A lone phenylalanine sits among the many arginines and lysines of the binding site on this target, an HxlR family transcriptional regulator from Desulfovibrionaceae. The site is mostly helical, with strands and loops supplying the rest.

Target sequence: MLRVCAMKRLAGKEYHCFYELALDLVGGKWKPIILYHLALCGRLRFGELRRTISAVSERMLARQLKELEADGLILREAHAEVPPRVDYTLTPIGRKIIPALLALRRFGMDYEDFLGGRDLFASDEYESREDPVVVDGVVEMPKDRGACCGADRGTGGEAD

Starting design, a 67-residue minibinder: MYTTEVDPYYDEDRDTYVYIVWLLDEDDRILSFGIVRRPNPLPKDTELTAELDEDGKLIIRLVPAEN

Computed backbone of the complex, before any changes:
Amino acid sequence: MLRVCAMKRLAGKEYHCFYELALDLVGGKWKPIILYHLALCGRLRFGELRRTISAVSERMLARQLKELEADGLILREAHAEVPPRVDYTLTPIGRKIIPALLALRRFGMDYEDFLGGRDLFASDEYESREDPVVVDGVVEMPKDRGACCGADRGTGGEAD
Amino acid sequence: MYTTEVDPYYDEDRDTYVYIVWLLDEDDRILSFGIVRRPNPLPKDTELTAELDEDGKLIIRLVPAEN
């Protein structure tokens, strides 16, 4: 199913190099950020993604998730309950971009150092300079991070 | 030729039921989409449909579901 849908979306497209293909799939502002948070948190609902990526609009998030799903990079699971619950997770092929996203993030840290530690972030308290630990393709959350995969009401942090 | 897909979710912050209505071409590319927000779930035995009018505007309708 995922491969067939992705093949349809790529039908008739011509690429000149692997970078062009990769950027077509995961390029832009929001797709790398969405994929990173799914790797960090494992499973997120639409509302949790919207709250975690507060700068993205509901309409933009919906479009980005639909495209990622159609390209087979994430899995959308709709649970038949009331109220309805929809979960997003990375697919196996979607996980393969994560090392590259971590490298991209590290370049951001290096560039900030190049500028002499200039403050470029809206809140330094939420932007950790530590990378998540990746063990056998599984991303583990750093121990000193705040909760990004929990209820948003009154339980933002975790004690060690 | 196009198809309609509907992705529901519950917006806890607004206490509303949200339906993202997609209009997709035969290659699953997004032609258009809209967001329908309701205080209650869709009425039983109903569904949302989508089409483009003659001006290319997205029209979403709540219709009886096929029995």
């Amino acid at each position: 199913m995922l491969r067939v849908c992705a093949m349809k979306r790529l039908a008739g497209k011509e690429y000149h190099c692997f970078y062009e293909l990769a950027l077509d799939l995961v390029g832009g502002k929001w797709k790398p950020i969405i994929l990173y948070h799914l790797a960090l948190c494992g499973r997120l609902r639409f509302g949790e993604l919207r709250r975690t990526i507060s700068a993205v609009s509901e309409r933009m998030l919906a479009r980005q998730l639909k495209e990622l799903e159609a390209d087979g990079l994430i899995l959308r699971e709709a649970h038949a309950e009331v109220p309805p619950r929809v979960d997003y997770t990375l697919t196996p092929i979607g996980r393969k971009i994560i090392p590259a996203l971590l490298a991209l993030r590290r370049f951001g840290m290096d560039y900030e150092d190049f500028l002499g530690g200039r403050d470029l972030f809206a809140s330094d308290e939420y932007e950790s300079r530590e990378d998540p630990v990746v063990v056998d393709g599984v991303v583990e959350m750093p121990k000193d991070r705040g909760a990004c995969c929990g209820a948003d009401r009154g339980t933002g942090g975790e004690a060690d | 030729m196009y198809t309609t897909e509907v992705d529901p979710y519950y917006d806890e912050d607004r206490d509303t039921y949200v339906y993202i209505v997609w209009l997709l071409d035969e290659d699953d590319r997004i032609l258009s989409f809209g967001i329908v927000r309701r205080p209650n779930p869709l009425p039983k035995d109903t569904e949302l449909t989508a089409e483009l009018d003659e001006d290319g505007k997205l029209i979403i309708r709540l219709v009886p579901a096929e029995n």

All structures were computed rather than measured, as was every judgment that an edit strengthened, weakened or preserved binding. Each trial was made on the best design so far, called the working design, and its edits were kept only if they improved on it.

Trial 1 combined Y2→P, E5→D and R37→Y. The binder's Y2, in a loop, had no steady partner, while E5 on the first strand formed a salt bridge with target K66. R37, on the third strand, paired with target E58 close to the like charge of R50. With these edits, predicted binding went down sharply. The variant could not be placed reliably on the target, so no contacts explained the loss. A shorter acid may have struggled to reach K66, but any of the edits could have contributed.

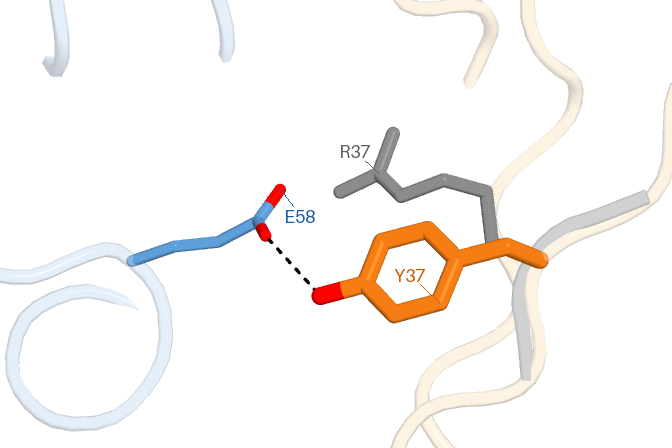
R37→Y is shown with the old side chain in gray, the new one in orange and target E58 in blue. Each close-up shows one of several predicted models, with close polar atoms joined by dashes; the discussion ignores those that don't recur across predictions.

Trial 2 made R29→K in a binder loop, where the arginine had hydrogen-bonded to the backbone of target R9 and A11. Modelled binding was on par with that of the working design, and R29 stayed. The lysine only grazed R9, but the backbone of binder E26 gained a hydrogen bond to target K8, which may have compensated.

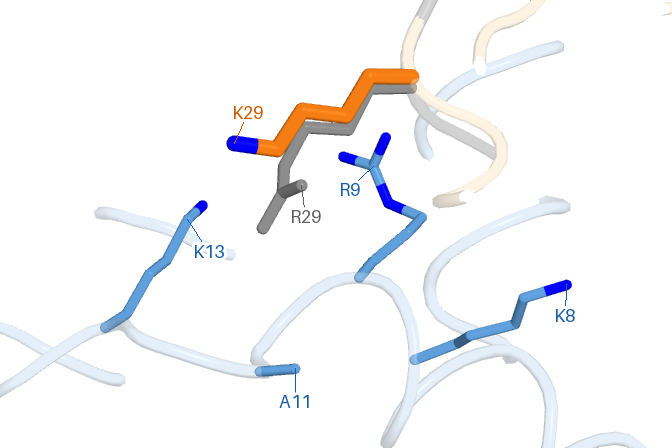
R29→K is shown beside target K8, R9, A11 and K13.

Trial 3 joined R14→P, R29→P and I35→V. In the binder's loops, R14 had lain near target R50, and R29 had held the backbone of R9 and A11. Third-strand I35 had rested against target E58 and R59. The binder bearing these edits was predicted to underperform the working design badly, and no dependable arrangement of the complex emerged. Proline restricts the backbone and might have distorted either loop, although its effect was not separated from that of the valine.

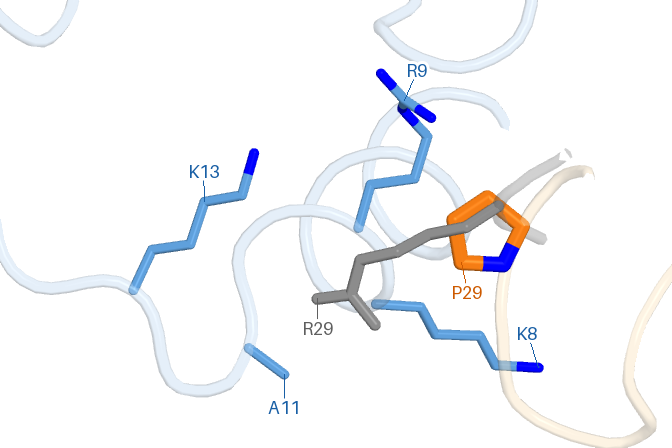
R29→P is overlaid on the earlier design's pose, with target K8, R9, A11 and K13.

Trial 4 shortened three binder side chains through E12→D, I20→V and F33→V. Loop residue E12 had paired with target R45, and second-strand I20 had touched F46 and A62. F33, on the third strand, had lain against target R59 and R63, with its backbone hydrogen-bonded to R59. Our model estimated that the edits greatly diminished binding. The binder's position became uncertain, perhaps because smaller side chains left gaps against the target's helices.

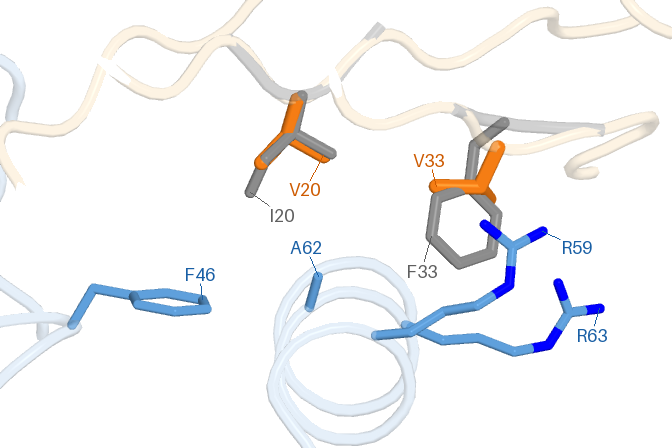
F33→V and I20→V are overlaid on the earlier design's pose, with target F46, R59, A62 and R63.

Trial 5 tested W22→Q alone. This second-strand tryptophan had covered A62, R63 and K66 on a target helix. For predicted binding, the edit was highly detrimental, and the variant had no well-defined placement. Arginine and lysine carry their charges on long hydrocarbon stems, and a broad ring probably covered those stems in a way that a smaller, polar glutamine could not.

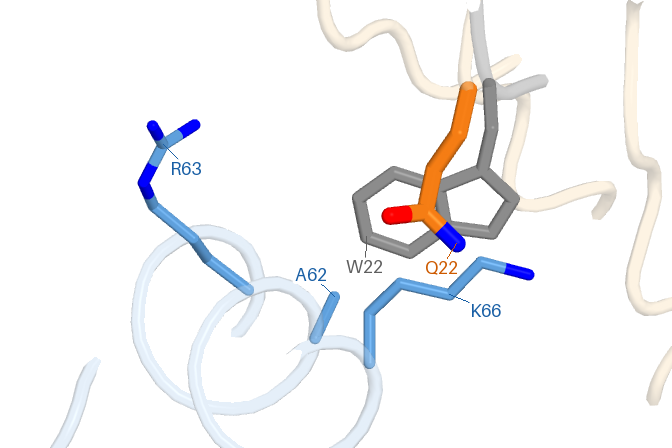
W22→Q is overlaid on the earlier design's pose, with target A62, R63 and K66.

Trial 6 brought together D27→Q, F33→M and I35→Q. The binder's loop residue D27 had brushed target K8 and R9, while F33 had covered R59 and R63, and I35 had met E58 and R59. With these substitutions, computed binding went down. Q27 remained peripheral and Q35 hydrogen-bonded to target E58. M33 kept its contacts with R59 but lost R63, and binder Y10 lost target P84. The new hydrogen bond apparently did not repay the lost packing.

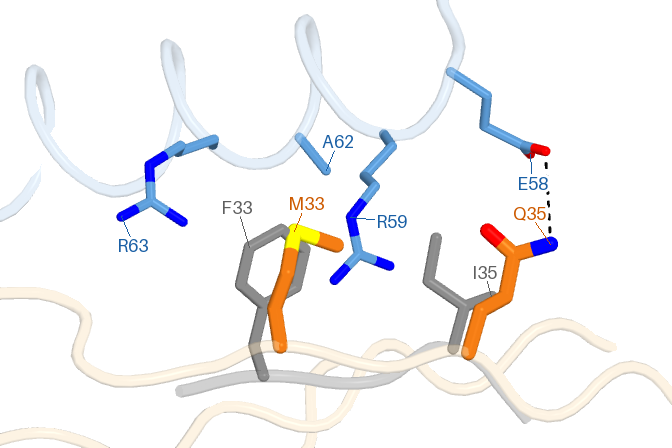
F33→M and I35→Q are shown with target E58, R59, A62 and R63.

Trial 7 made D11→L on the first strand, where the aspartate had formed a salt bridge with target R50 despite lying near E58. Predicted binding was far weaker than that of the working design, and the model settled on no trustworthy complex. The attraction to R50 probably mattered more than any repulsion from E58, and leucine offered nothing to either charge.

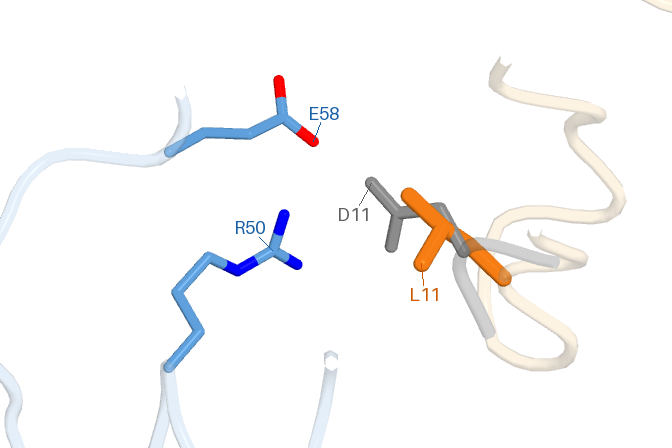
D11→L is overlaid on the earlier design's pose, with target R50 and E58.

Trial 8 combined D13→E, F33→L and G34→L. The binder's loop residue D13 had bridged target R50 and R51. On the third strand, F33 had lain across R59 and R63, and G34 had just reached R59. This binder fell far short of the working design in the prediction, and its contacts could not be assigned with confidence. Altered salt-bridge geometry, the missing ring and crowding at the former glycine were all plausible causes.

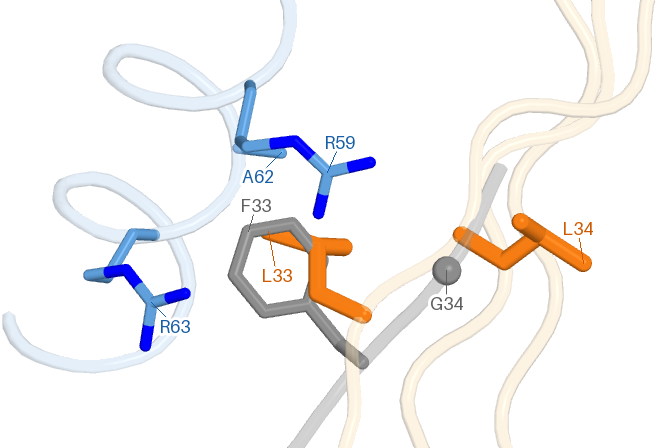
F33→L and G34→L are shown with target R59, A62 and R63.

Trial 9 introduced W22→E, R29→I and F33→A. The two binder rings had together covered target R59, A62, R63 and K66, while R29 had bonded to the backbone of R9 and A11. Our model estimated a large loss of binding and found no convincing placement. Glutamate might seem suited to so basic a helix, but its charge apparently could not make up for everything removed.

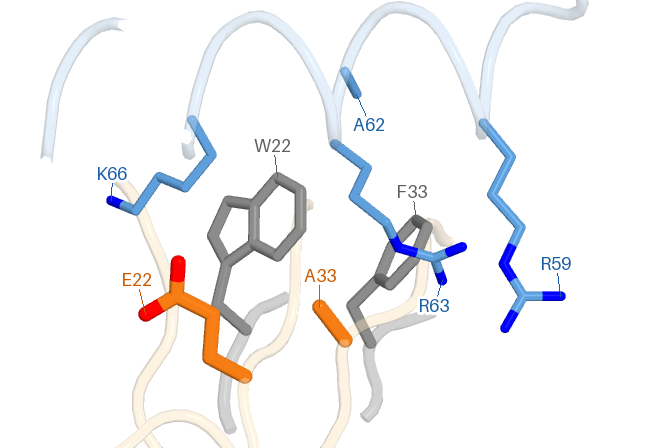
W22→E and F33→A are shown with target R59, A62, R63 and K66.

Trial 10 made only F33→R, replacing the ring that lay against target R59 and R63. The edit was strongly detrimental to computed binding, and the bound geometry was left unresolved. It likely sacrificed packing while bringing a positive charge up to two others.

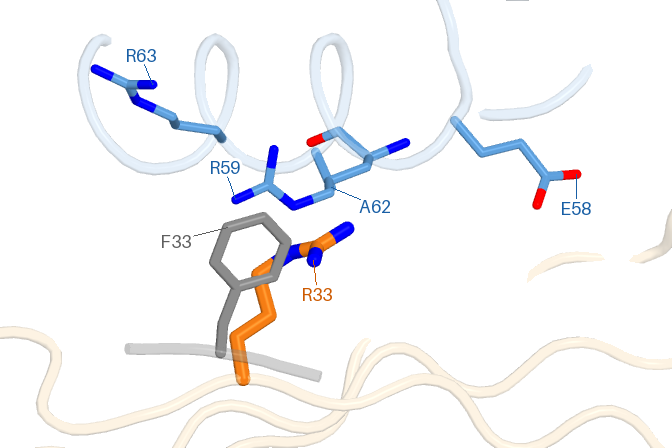
F33→R is shown with target E58, R59, A62 and R63.

Trial 11 made P8→L on the first strand, where the proline had only skimmed target R76, P84 and V86. With this edit, predicted binding went up greatly, and the variant became the working design. L8 packed against target P84 and formed a backbone hydrogen bond to R76, although binder I20 lost its contact with A62 and binder L24 with K66. Removing the proline ring may have freed the strand to adopt a better hydrogen-bonding geometry, while leucine added nonpolar contact.

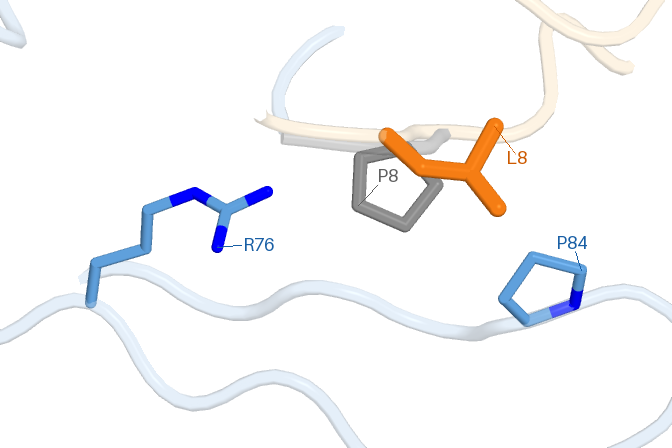
P8→L is shown with target R76 and P84.

Trial 12 isolated F33→L, again at the ring covering target R59 and R63. Modelled binding was far weaker than that of the new working design. Leucine still touched both arginines and kept the backbone hydrogen bond. Elsewhere, binder R29 lost its bond to target A11, and binder D7 no longer sat near the like charge of E69. These small shifts hardly explained so large a drop, but a flat ring may stack against arginines better than a branched side chain does.

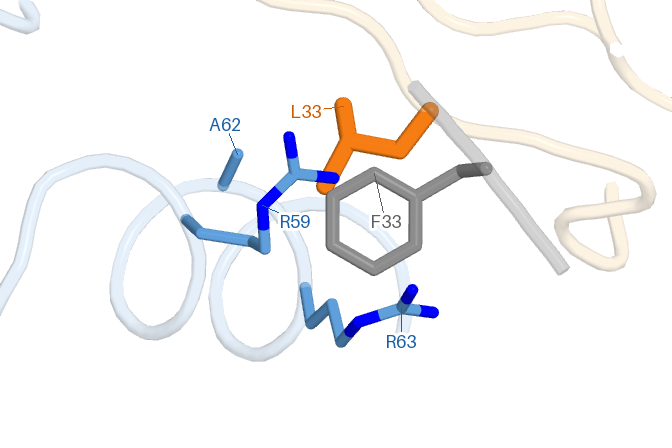
F33→L is shown with target R59, A62 and R63.

Trial 13 combined Y9→I, V18→M and D27→N. In the working design, first-strand Y9 touched target F46 and V86 and hydrogen-bonded to E58. Second-strand V18 scarcely reached E58, and D27 shared a backbone-to-backbone hydrogen bond with target R9. The binder bearing these edits was predicted to outperform the working design, and all three were carried forward.

I9 and M18 both packed against target F46, M18 also met E58, and N27 hydrogen-bonded to the backbone of K8. Binder R14 gained a salt bridge with E58 and binder D28 a backbone hydrogen bond to R9, while I35 lost its packing against E58. The longer methionine may have improved the nonpolar cover around F46, though no edit could be credited alone.

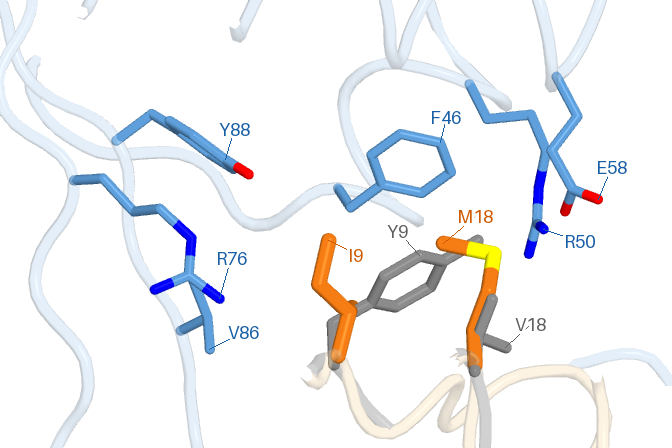
Y9→I and V18→M are shown with target F46, R50, E58, R76, V86 and Y88.

Trial 14 joined D15→G, F33→L and L48→Y. Binder D15 and L48, on the second and fourth strands, had no steady target partners, whereas F33 still covered R59 and R63. Our model estimated that binding was much diminished. L33 held on to R59 but lost R63, and G15 and Y48 made no lasting contact. Binder I30 gained a backbone hydrogen bond to R63, and I35 regained E58. Given trial 12, the lost ring was the likeliest cause.

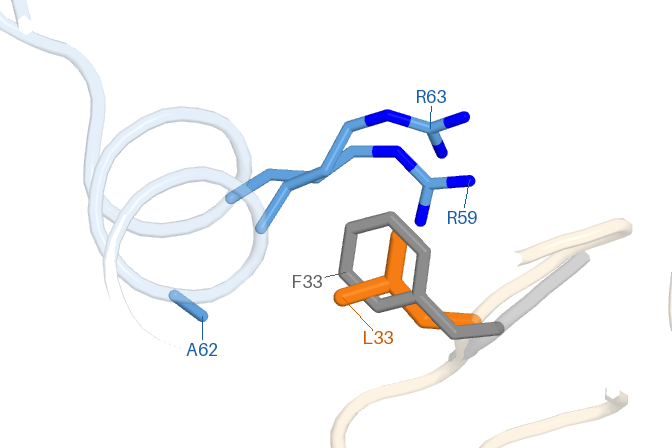
F33→L is shown beside target R59, A62 and R63.

Trial 15 made D28→G in a binder loop. The aspartate had packed against target K8 and paired with its charge, while its backbone bonded to R9. For predicted binding, the edit was about neutral, and it was not kept. Glycine made only glancing contact with R9, and binder N27 lost its bond to K8, suggesting that these loop interactions contributed little overall.

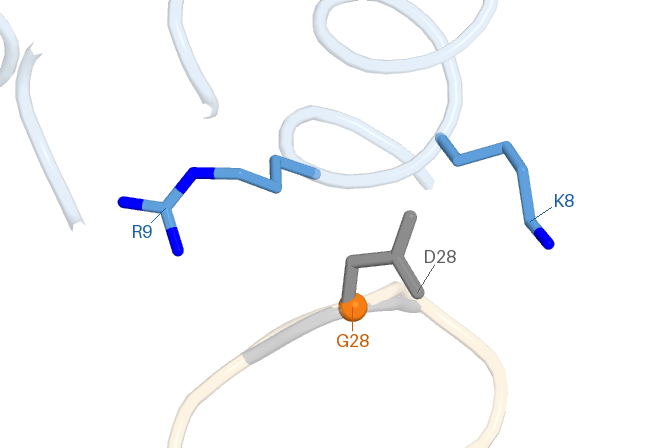
D28→G is shown with target K8 and R9.

Trial 16 tested R37→Y by itself, replacing the arginine that paired with target E58 near R50. With this edit, computed binding stayed roughly put, and R37 remained. Tyrosine hydrogen-bonded to E58 and packed against it. Those contacts, with relief from repulsion by R50, may have balanced the lost salt bridge. The result cast suspicion on the other edits of trial 1, although the surrounding design had since changed.

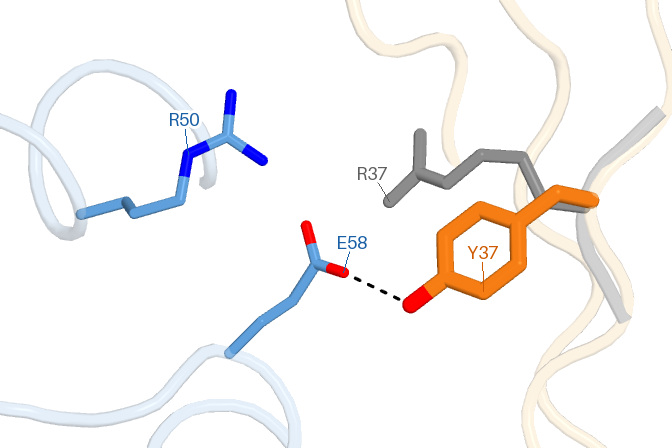
R37→Y is shown with target R50 and E58.

Trial 17 combined S32→D, R37→Y and N67→Q. Neither third-strand S32 nor the binder's terminal N67 had a steady partner, while R37 paired with target E58. Predicted binding was comparable to that of the working design, which was retained. Y37 repeated its contacts with E58, Q67 remained unengaged, and D32 formed a salt bridge with target R59. Charged groups give up favorable contact with water when they pair, which may explain why the added bridge brought no evident gain.

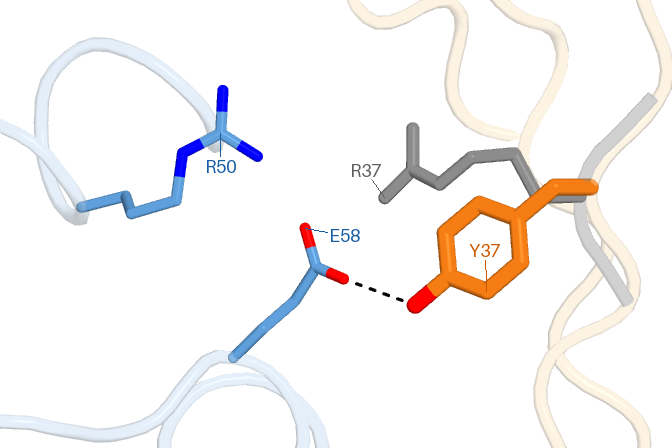
R37→Y is shown beside target R50 and E58.

Trial 18 made L8→Y, where the leucine had rested on target P84 and bonded through its backbone to R76. This binder was predicted to underperform the working design, so L8 stayed. Tyrosine kept both interactions, leaving the loss unexplained by contacts. Its larger, more rigid side chain may simply have fitted less well.

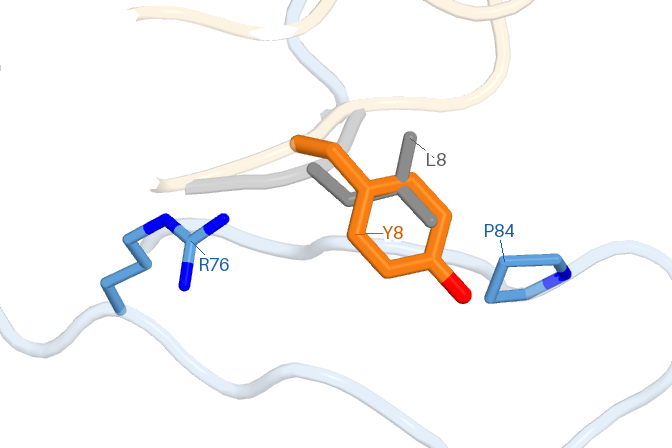
L8→Y is shown with target R76 and P84.

The best design overall came from trial 13 and carried P8→L, Y9→I, V18→M and D27→N. It was predicted to bind far better than the starting design, with a confidently modelled interface.

Final sequence: MYTTEVDLIYDEDRDTYMYIVWLLDENDRILSFGIVRRPNPLPKDTELTAELDEDGKLIIRLVPAEN

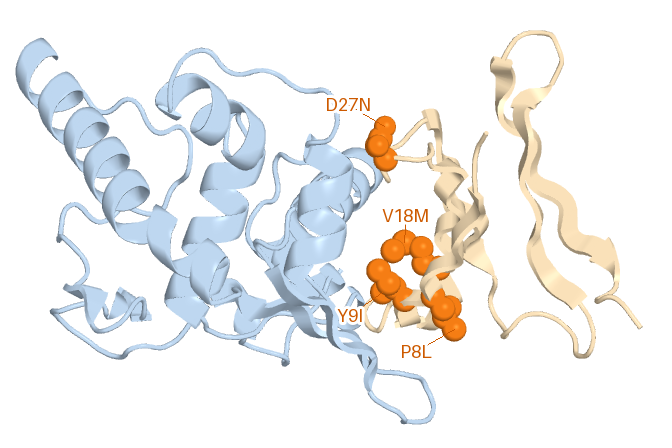
The whole final complex is shown with the target in pale blue, the binder in pale orange and the side chains that differ from the start as orange spheres.

Taken together, the predictions favored a binder that laid aromatic rings, W22 and F33, over the target helix bearing R59, A62, R63 and K66. They preferred leucine to proline or tyrosine at binder position 8, beside target R76 and P84. They also favored nonpolar I9 and M18 against target F46, a pair tested only together with N27. An acid at binder position 11 appeared important opposite target R50. The binder's other acids, E5 and D7 at K66, E12 at R45, and D13 at R50 and R51, suited the basic surface but were never tested singly.

Binder positions 28, 29 and 37 were more forgiving, accepting glycine, lysine and tyrosine respectively with little predicted change. What the predictions argued against was replacing either central ring, even with leucine at position 33, putting a positive charge there against the target's arginines, or trading the acid at position 11 for a nonpolar side chain.